# Shaping a minibinder for a Nocardia DNA specificity protein

The target is a Nocardia protein containing a type I restriction modification DNA specificity domain. The sequence used here may cover just one domain.

Target sequence: MTLGELVDAGALAMLESPPTLMSTDAGSDMLTAKDIRLGRASSKIGDPRTPGAVTAQQGDVVVAVGVPTMARVCAAEVLVAPGVMVLRGNPTVIDAVFLSGVIRAAGESAAGKQVDLFAVNFPRLPLGGQRDAGAAIGRLMDIESAWRAQRLVVERLVGAGLAGLATGTLRAQPGAGDVGE

The binding site runs along a helical stretch and into the loop that follows, mixing hydrophobic patches with polar and charged side chains. The binder is a helical miniprotein of 66 residues.

Starting binder: SAREEFYEIFMEAFRNLDKIAEFTDETFFKRLGEAGKDAYKEQKRAYDKNYSDILRAYRLFFGDDL

The predicted pose of the binder on its target:
């Protein structure tokens, strides 16, 4: 069955903030499609009082619509920018982690083309099967996320090390670099 | 200070490696079949290399105490 059929059956809701919701200097943290694609925390501020503004809740799936399509489970309440779709499933019939994996897989197989979320196939699994697959998907995503975080820390490490050495605010240990190992 | 901030970046790198080790569970990967066993070996090698590289870099600035 498709995600569109799940929406028609009332098992899934798709929510989207209006294009009038804009980045501002004051307001609430706002999650963008770029944040989702980069695997990072919200990077913008928006006015949550904007008529029609959508706030993702913990357990919702947040989707960066467009190219590439990317998804994750929302860990904490956050206002979502236009270009982010919030998928809110009935937790008695849909496992959120499994759903995020299904959408992520559809994005990968689209090979740079836009994904029609309504047409995405959702496997006919009972909730227990979804939870089993979701646990495995979650573990794989956690491994990926941990390596992404490590890549960013290494970039900061290199940047701080180079700056510190260049300005003399850091010093290497004597003889550390002359060991031929 | 710049030295204290640099030290904390290393500590964050080691905490990230602890998470990678936690998630790189051999039993989990073996349940995924032969491809999973291969993926485990690749992940473990990547972990061991990154840990070694970070520790070596740490020692260049702070010596052998960790």

At the outset, binder helix 1 lies along the site, from Phe6 against target Leu157 and Leu170 to Phe23 against target Ile143. Helix 2 covers the area around target Arg139, while helix 3 reaches target Trp147 and the loop around Gln173. Throughout, residues numbered above 66 belong to the target, and all changes are in the binder.

All structures and binding effects described here are inferred by computation rather than observed. Each variant is built on and compared with the current lead, initially the starting binder.

## F6N+A46I

If we introduce F6N+A46I, should we expect the binder to improve? No, expect a large decline. In helix 1, Phe6 rests against target Leu157, Ala160, Gly161 and Leu170, whereas the smaller, polar Asn6 reaches only Leu170. Ile46 in helix 3 still touches target Trp147, but binder Gln43 loses its hydrogen bond to that ring. Uncovering the hydrophobic patch is a plausible cost, though either change may contribute.

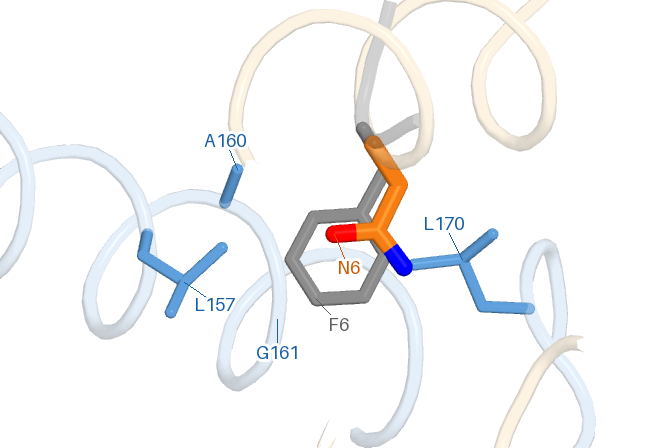
F6N is shown with the old side chain in gray, the new one in orange, and target Leu157, Ala160, Gly161 and Leu170 in blue. Here and below, any dashes link polar atoms that lie close in one sampled model; the discussion ignores those that don't recur across predictions.

## A13I+F62V

Is the interaction with the target likely to be reinforced by A13I+F62V? No, it is likely to be severely undermined. In the current lead, the backbone of Ala13 hydrogen-bonds to target Gln150, and Phe62 only grazes target Gln173. The variant cannot be placed reliably on the target, so its contacts are unknown. Branched isoleucine may crowd a spot where the helices come close.

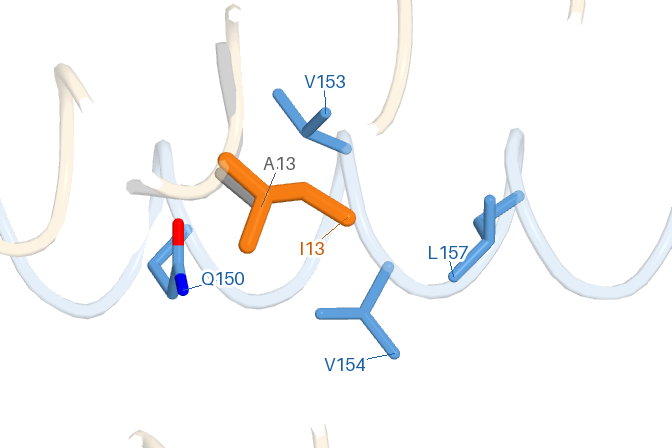
A13I is shown with target Gln150, Val153, Val154 and Leu157.

## I20W+F61L

Would I20W+F61L tighten or loosen the grip on the target? It is predicted to loosen it greatly. Ile20 in helix 1 sits among target Ala146, Trp147 and Gln150, while Phe61 in helix 3 lies against Leu165, Arg171 and Ala172. No dependable bound arrangement emerges for the variant. Tryptophan may overfill its space, or leucine may cover too little of the loop.

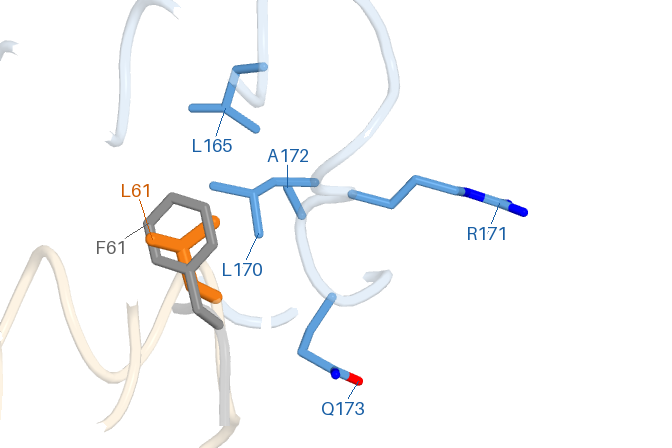
F61L is shown with target Leu165 and loop residues Leu170 to Gln173.

## F28D+L60F

Is the binder predicted to bind better with F28D+L60F? No, worse. Phe28 in helix 2 covers target Ala136, Arg139 and Leu140, and Asp28 trades that packing for a salt bridge to Arg139. Phe60 keeps leucine's loop contacts and adds target Ala172, which binder Phe61 loses. The charge pair probably fails to repay the lost hydrophobic burial.

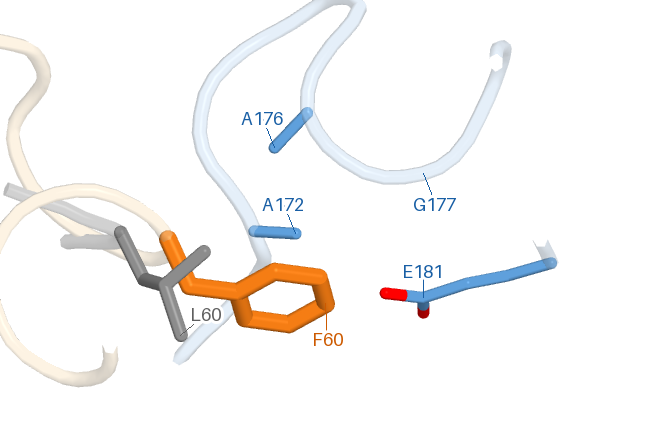
L60F is shown with target Ala172, Ala176, Gly177 and Glu181.

## D25T+A46S

Suppose we can afford only variants that improve predicted binding: does D25T+A46S qualify? It doesn't; predicted binding is flat. Loop residue 25 only brushes target Arg139, as either aspartate or threonine, and Ser46 rests on target Trp147 as alanine does. A small side chain seems sufficient beside that ring, and the added hydroxyl makes no hydrogen bond to the target. The current lead stays.

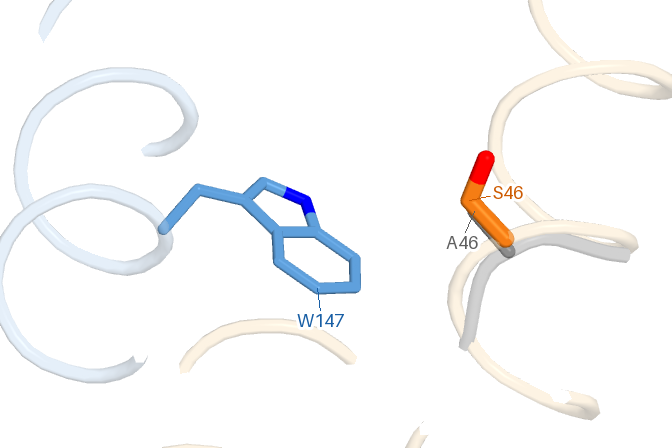
A46S is shown with target Trp147.

## A2I+D25Q

Is modelled binding preserved in the A2I+D25Q variant? No, it is sharply reduced. Ile2 settles against target Thr169 and Leu170, which Ala2 hardly reaches, while Gln25 loses even aspartate's faint contact with Arg139. Nearby, binder Phe28 loses target Ala136 and Arg139, and binder Phe29 loses Ile143, as Thr27 moves into contact. This suggests a shift around helix 2 that outweighs the new packing.

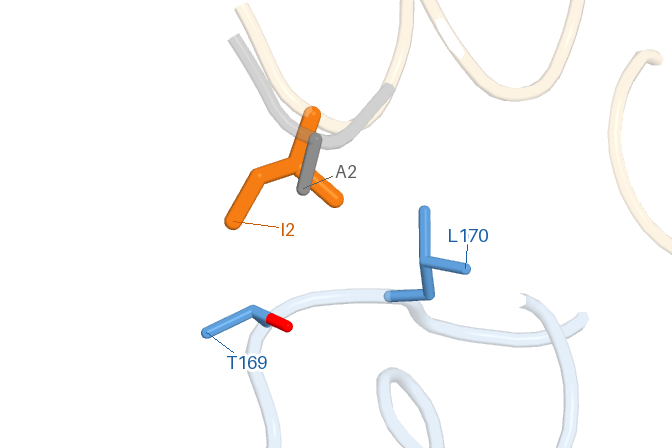
A2I is shown with target Thr169 and Leu170.

## A13N+L60N

Should we expect the binder to improve with A13N+L60N? No, expect a decline. Asn13 hydrogen-bonds to target Gln150, as alanine's backbone does, and also touches Val153. Asn60 retains the backbone bond to target Gln173 and the contact with Ala176. The contacts do not explain the decline, although partly burying polar amides may carry a cost.

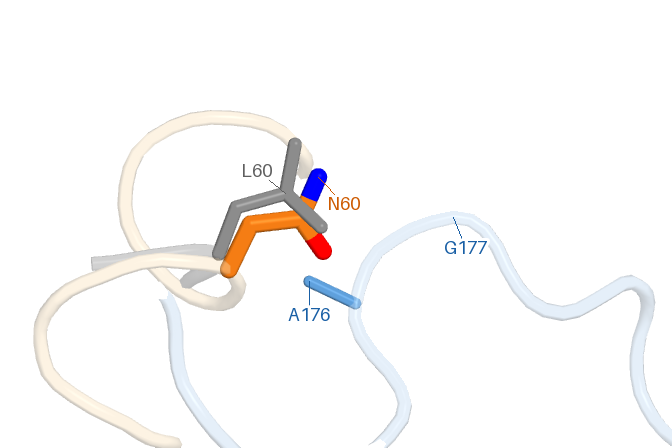
L60N is shown with target Ala176 and Gly177.

## E12F+A13H

Is E12F+A13H likely to reinforce the interaction? No, it is likely to undermine it badly. In the current lead, Glu12 leans on target Val153 and forms a salt bridge with Arg156, while Ala13 sits by Gln150. The variant has no trustworthy modelled placement. Phenylalanine cannot supply the charge, and adjacent rings may be too bulky for this part of helix 1.

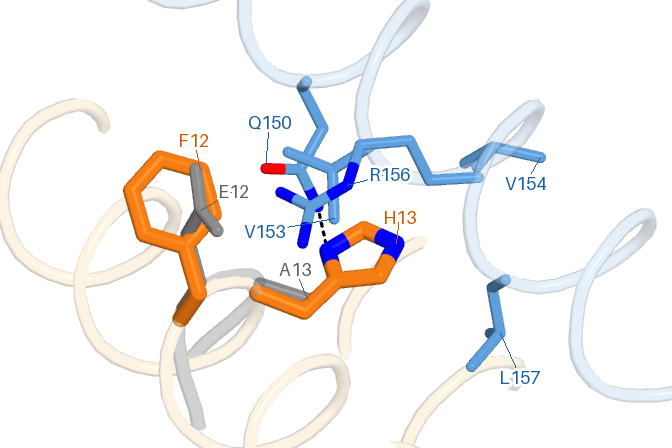
E12F and A13H are shown with target Gln150, Val153, Val154, Arg156 and Leu157.

## A13S+F23E

Would A13S+F23E tighten or loosen the modelled grip? Loosen it. Ser13 maintains a hydrogen bond to target Gln150. Glu23, however, gives up phenylalanine's packing against target Arg139, Asp142, Ile143 and Ala146, and brings a negative charge close to Asp142. Lost burial and charge repulsion are the likely causes, though a cost from serine cannot be excluded.

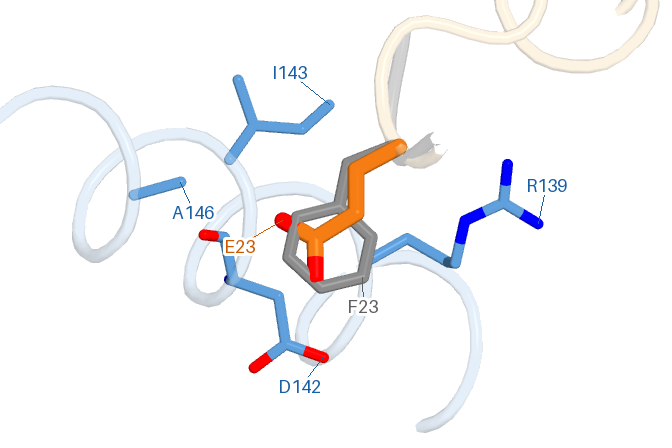
F23E is shown with target Arg139, Asp142, Ile143 and Ala146.

## R3S+N50R

Does the binder bind better with R3S+N50R? No, it is predicted to bind worse. Arg3 lies against target Leu170, which the shorter Ser3 scarcely reaches. In helix 3, Asn50 touches target Trp147 and hydrogen-bonds to Gln150, whereas Arg50 merely skims Gln150 and Val154. Side-chain length appears mismatched at both positions.

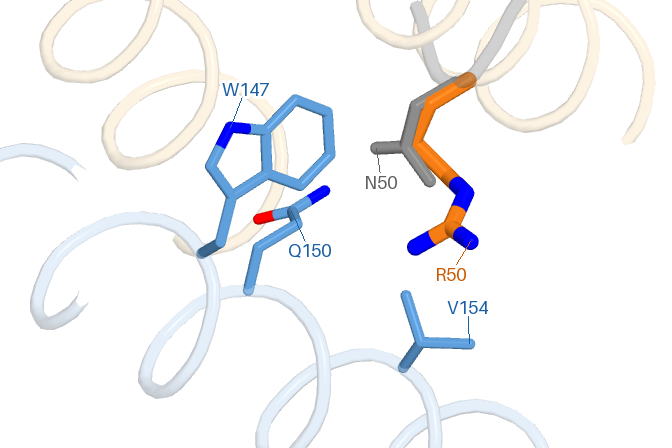
N50R is shown with target Trp147, Gln150 and Val154.

## E12Q+N50T

If the budget covers only gains in binding, does E12Q+N50T qualify? It doesn't; predicted binding goes down. Gln12 stays against target Val153 but, being neutral, loses the salt bridge to Arg156. Thr50 makes only glancing contact with target Trp147 and Gln150, without asparagine's hydrogen bond. Polarity alone seems insufficient where a particular charge or geometry is involved.

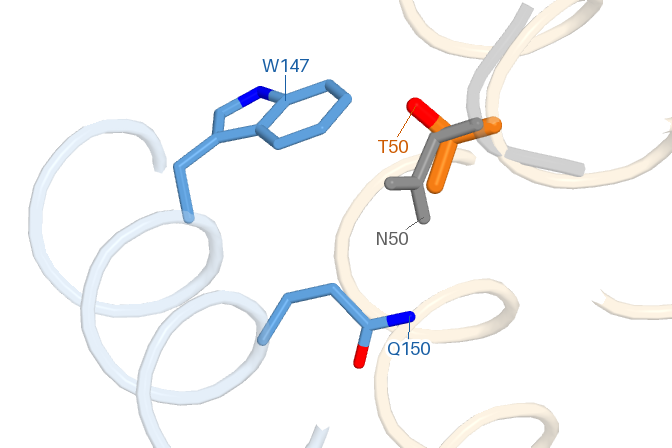
N50T is shown with target Trp147 and Gln150.

## I9V+L17H

Is predicted binding preserved with I9V+L17H? No, it is reduced. In helix 1, shortening Ile9 to valine keeps target Leu157 in reach but loses Arg156. His17, like leucine, hardly touches target Gln150, yet binder Asn16 and Asn50 lose their hydrogen bonds to that residue, and Gln43 loses its bond to Trp147. The cost may therefore be partly indirect, through disturbance of this polar network.

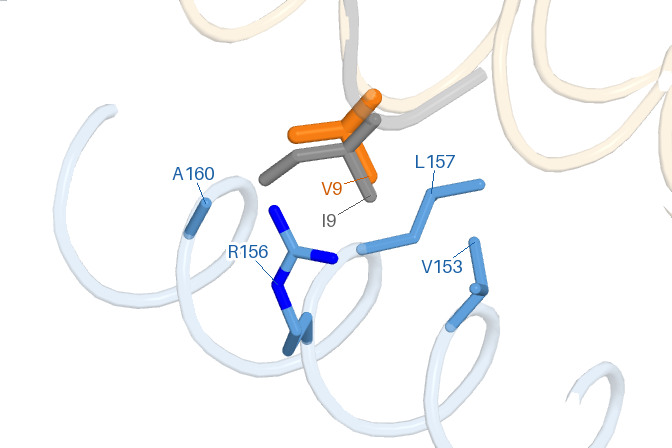
I9V is shown with target Val153, Arg156, Leu157 and Ala160.

## F6Y+E12D

If we introduce F6Y+E12D, should we expect an improvement? No, expect no meaningful change. Tyr6 covers the same patch as phenylalanine and adds a hydrogen bond to the backbone of target Leu157. Asp12 keeps the salt bridge to target Arg156 but no longer rests on Val153. Retaining the ring and the charge appears to preserve what matters. Neither change is carried forward.

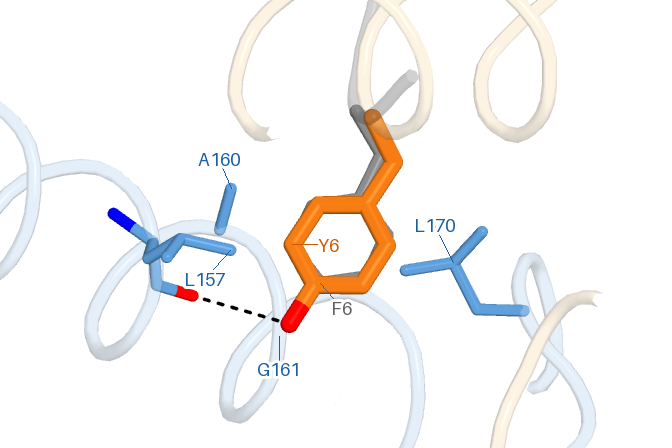
F6Y is shown with target Leu157, Ala160, Gly161 and Leu170.

## F23L+L60M

Is the interaction likely to be reinforced by F23L+L60M? Yes, likely reinforced. Leu23 keeps phenylalanine's contacts with target Arg139, Asp142 and Ile143, loses Ala146, and gains a backbone hydrogen bond to Arg139. Met60 keeps the backbone bond to target Gln173 but loses Ala176, and binder Tyr47 now meets Trp147. The smaller leucine may let helix 1 seat more closely, though the changes are not tested separately. This variant becomes the current lead.

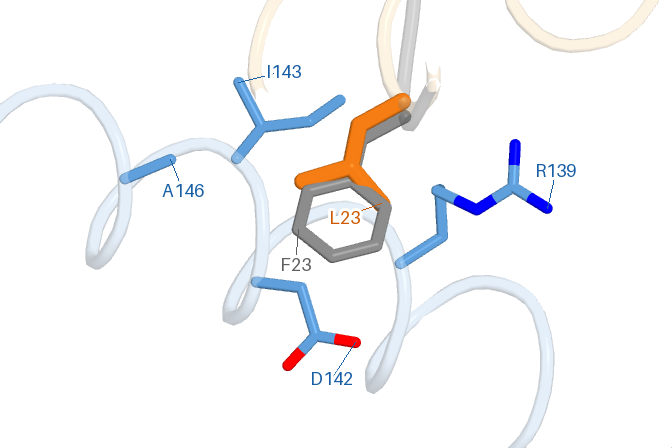
F23L is shown with target Arg139, Asp142, Ile143 and Ala146.

## E12W+N16L

Would E12W+N16L tighten or loosen the grip? It is expected to loosen it considerably. Trp12 lies against target Val153 and Arg156 without glutamate's salt bridge. Leu16 touches target Ala149, Gln150 and Val153 without asparagine's hydrogen bond to Gln150. The backbone bonds from binder Ala13 and Leu23 also disappear. Extra hydrophobic contact seems a poor substitute for polar pairing here.

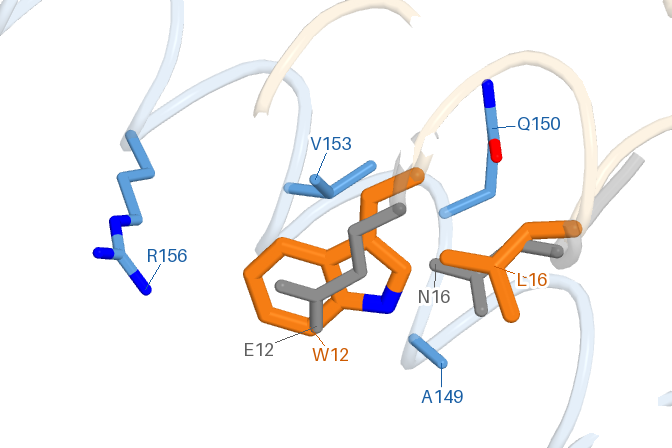
E12W and N16L are shown with target Ala149, Gln150, Val153 and Arg156.

## L23F+M60E

Is computed binding better with L23F+M60E? No, worse. Restoring Phe23 regains target Ala146 but loses the backbone hydrogen bond to Arg139. Glu60 keeps methionine's backbone bond to target Gln173, while bringing negative charge toward a loop that carries Asp178. The result fits a preference for leucine at 23, a penalty for an acid at 60, or both.

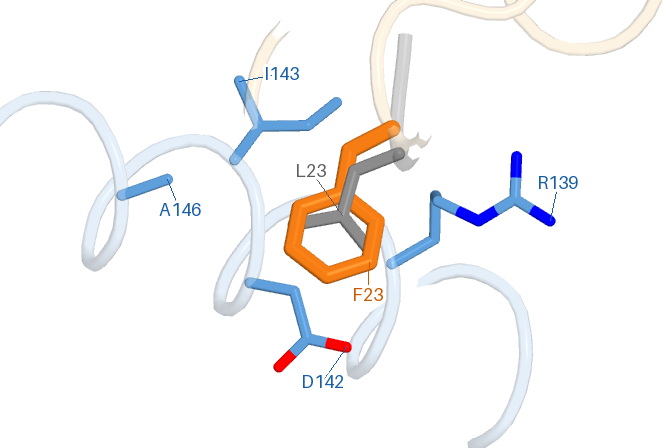
L23F is shown with target Arg139, Asp142, Ile143 and Ala146.

## Q43N+M60R

With funds only for variants that improve binding, does Q43N+M60R qualify? It qualifies; predicted binding goes up. Asn43 retains glutamine's hydrogen bond to target Trp147. Arg60 keeps the backbone bond to Gln173 and adds contact with target Ala176 and Gly177, where its positive charge may suit neighboring Asp178. Elsewhere, binder Thr24 meets target Ile143 and binder Asp25 forms a salt bridge with Arg139, although binder Arg31 brings a like charge near Arg139. Neither change can take sole credit, and both pass into the current lead.

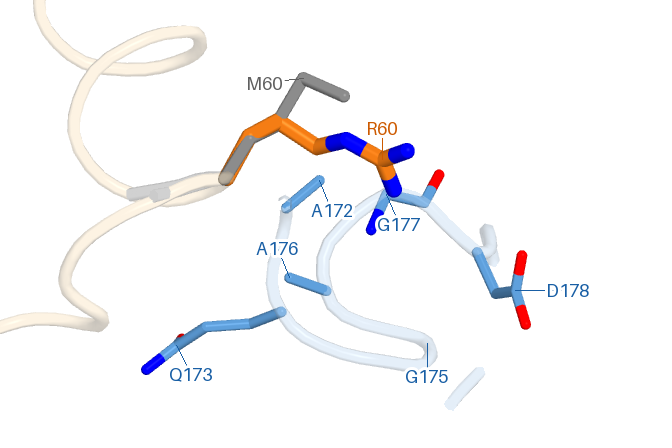
M60R is shown with target Gln173, Ala176, Gly177 and Asp178.

## D25E+R60D

Is modelled binding preserved in the D25E+R60D variant? No, it is reduced. Glu25 has aspartate's charge but loses the salt bridge to target Arg139, and binder Phe29 slips off Ile143. Asp60 keeps the contacts with target Gln173 and Ala176 and hydrogen-bonds to the backbone of Gly177. The lost salt bridge and the charge reversal near target Asp178 are both plausible costs.

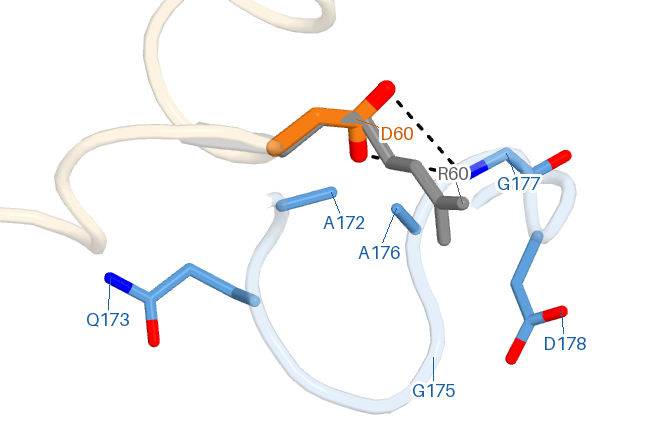
R60D is shown with target Gln173, Ala176, Gly177 and Asp178.

## F23L+Q43N+L60R

The best design overall carries F23L+Q43N+L60R, with position 60 passing through methionine on the way. It is predicted to bind far better than the starting binder, and its interface is modelled with confidence.

Final binder: SAREEFYEIFMEAFRNLDKIAELTDETFFKRLGEAGKDAYKENKRAYDKNYSDILRAYRRFFGDDL

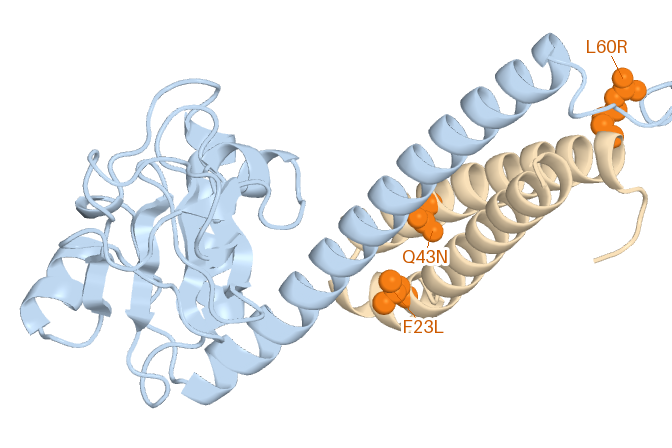
The whole final complex is shown with the target in pale blue, the binder in pale orange, and the side chains of F23L, Q43N and L60R as orange spheres.

## What this target wants from a binder

The predictions favor hydrophobic cover at both ends of the site. At one end, that means an aromatic ring at binder position 6, with Ile9 and Phe10, around target Leu157, and Phe61 against Leu165. At the other, it means Ile20, Leu23, Phe28 and Phe29 along the target helix from Ala136 to Trp147.

Between them, the predictions favor specific polar partners: an acid at 12 for target Arg156, asparagines at 16 and 50 for Gln150, and an amide at 43 for Trp147. Alanine suits 13, and a small side chain suits 46. Position 60 keeps its backbone bond to target Gln173 with every residue tried, and the best design places arginine there, along with Asp25 opposite target Arg139.

Because the changes come in pairs, each single-position preference remains an inference. Taken together, the predictions argue against bulk at 13 or tryptophan at 20, small polar or acidic replacements for the hydrophobic residues at 6, 23 and 28, acids at 60, and trading the central hydrogen bonds and salt bridge for more hydrophobic contact.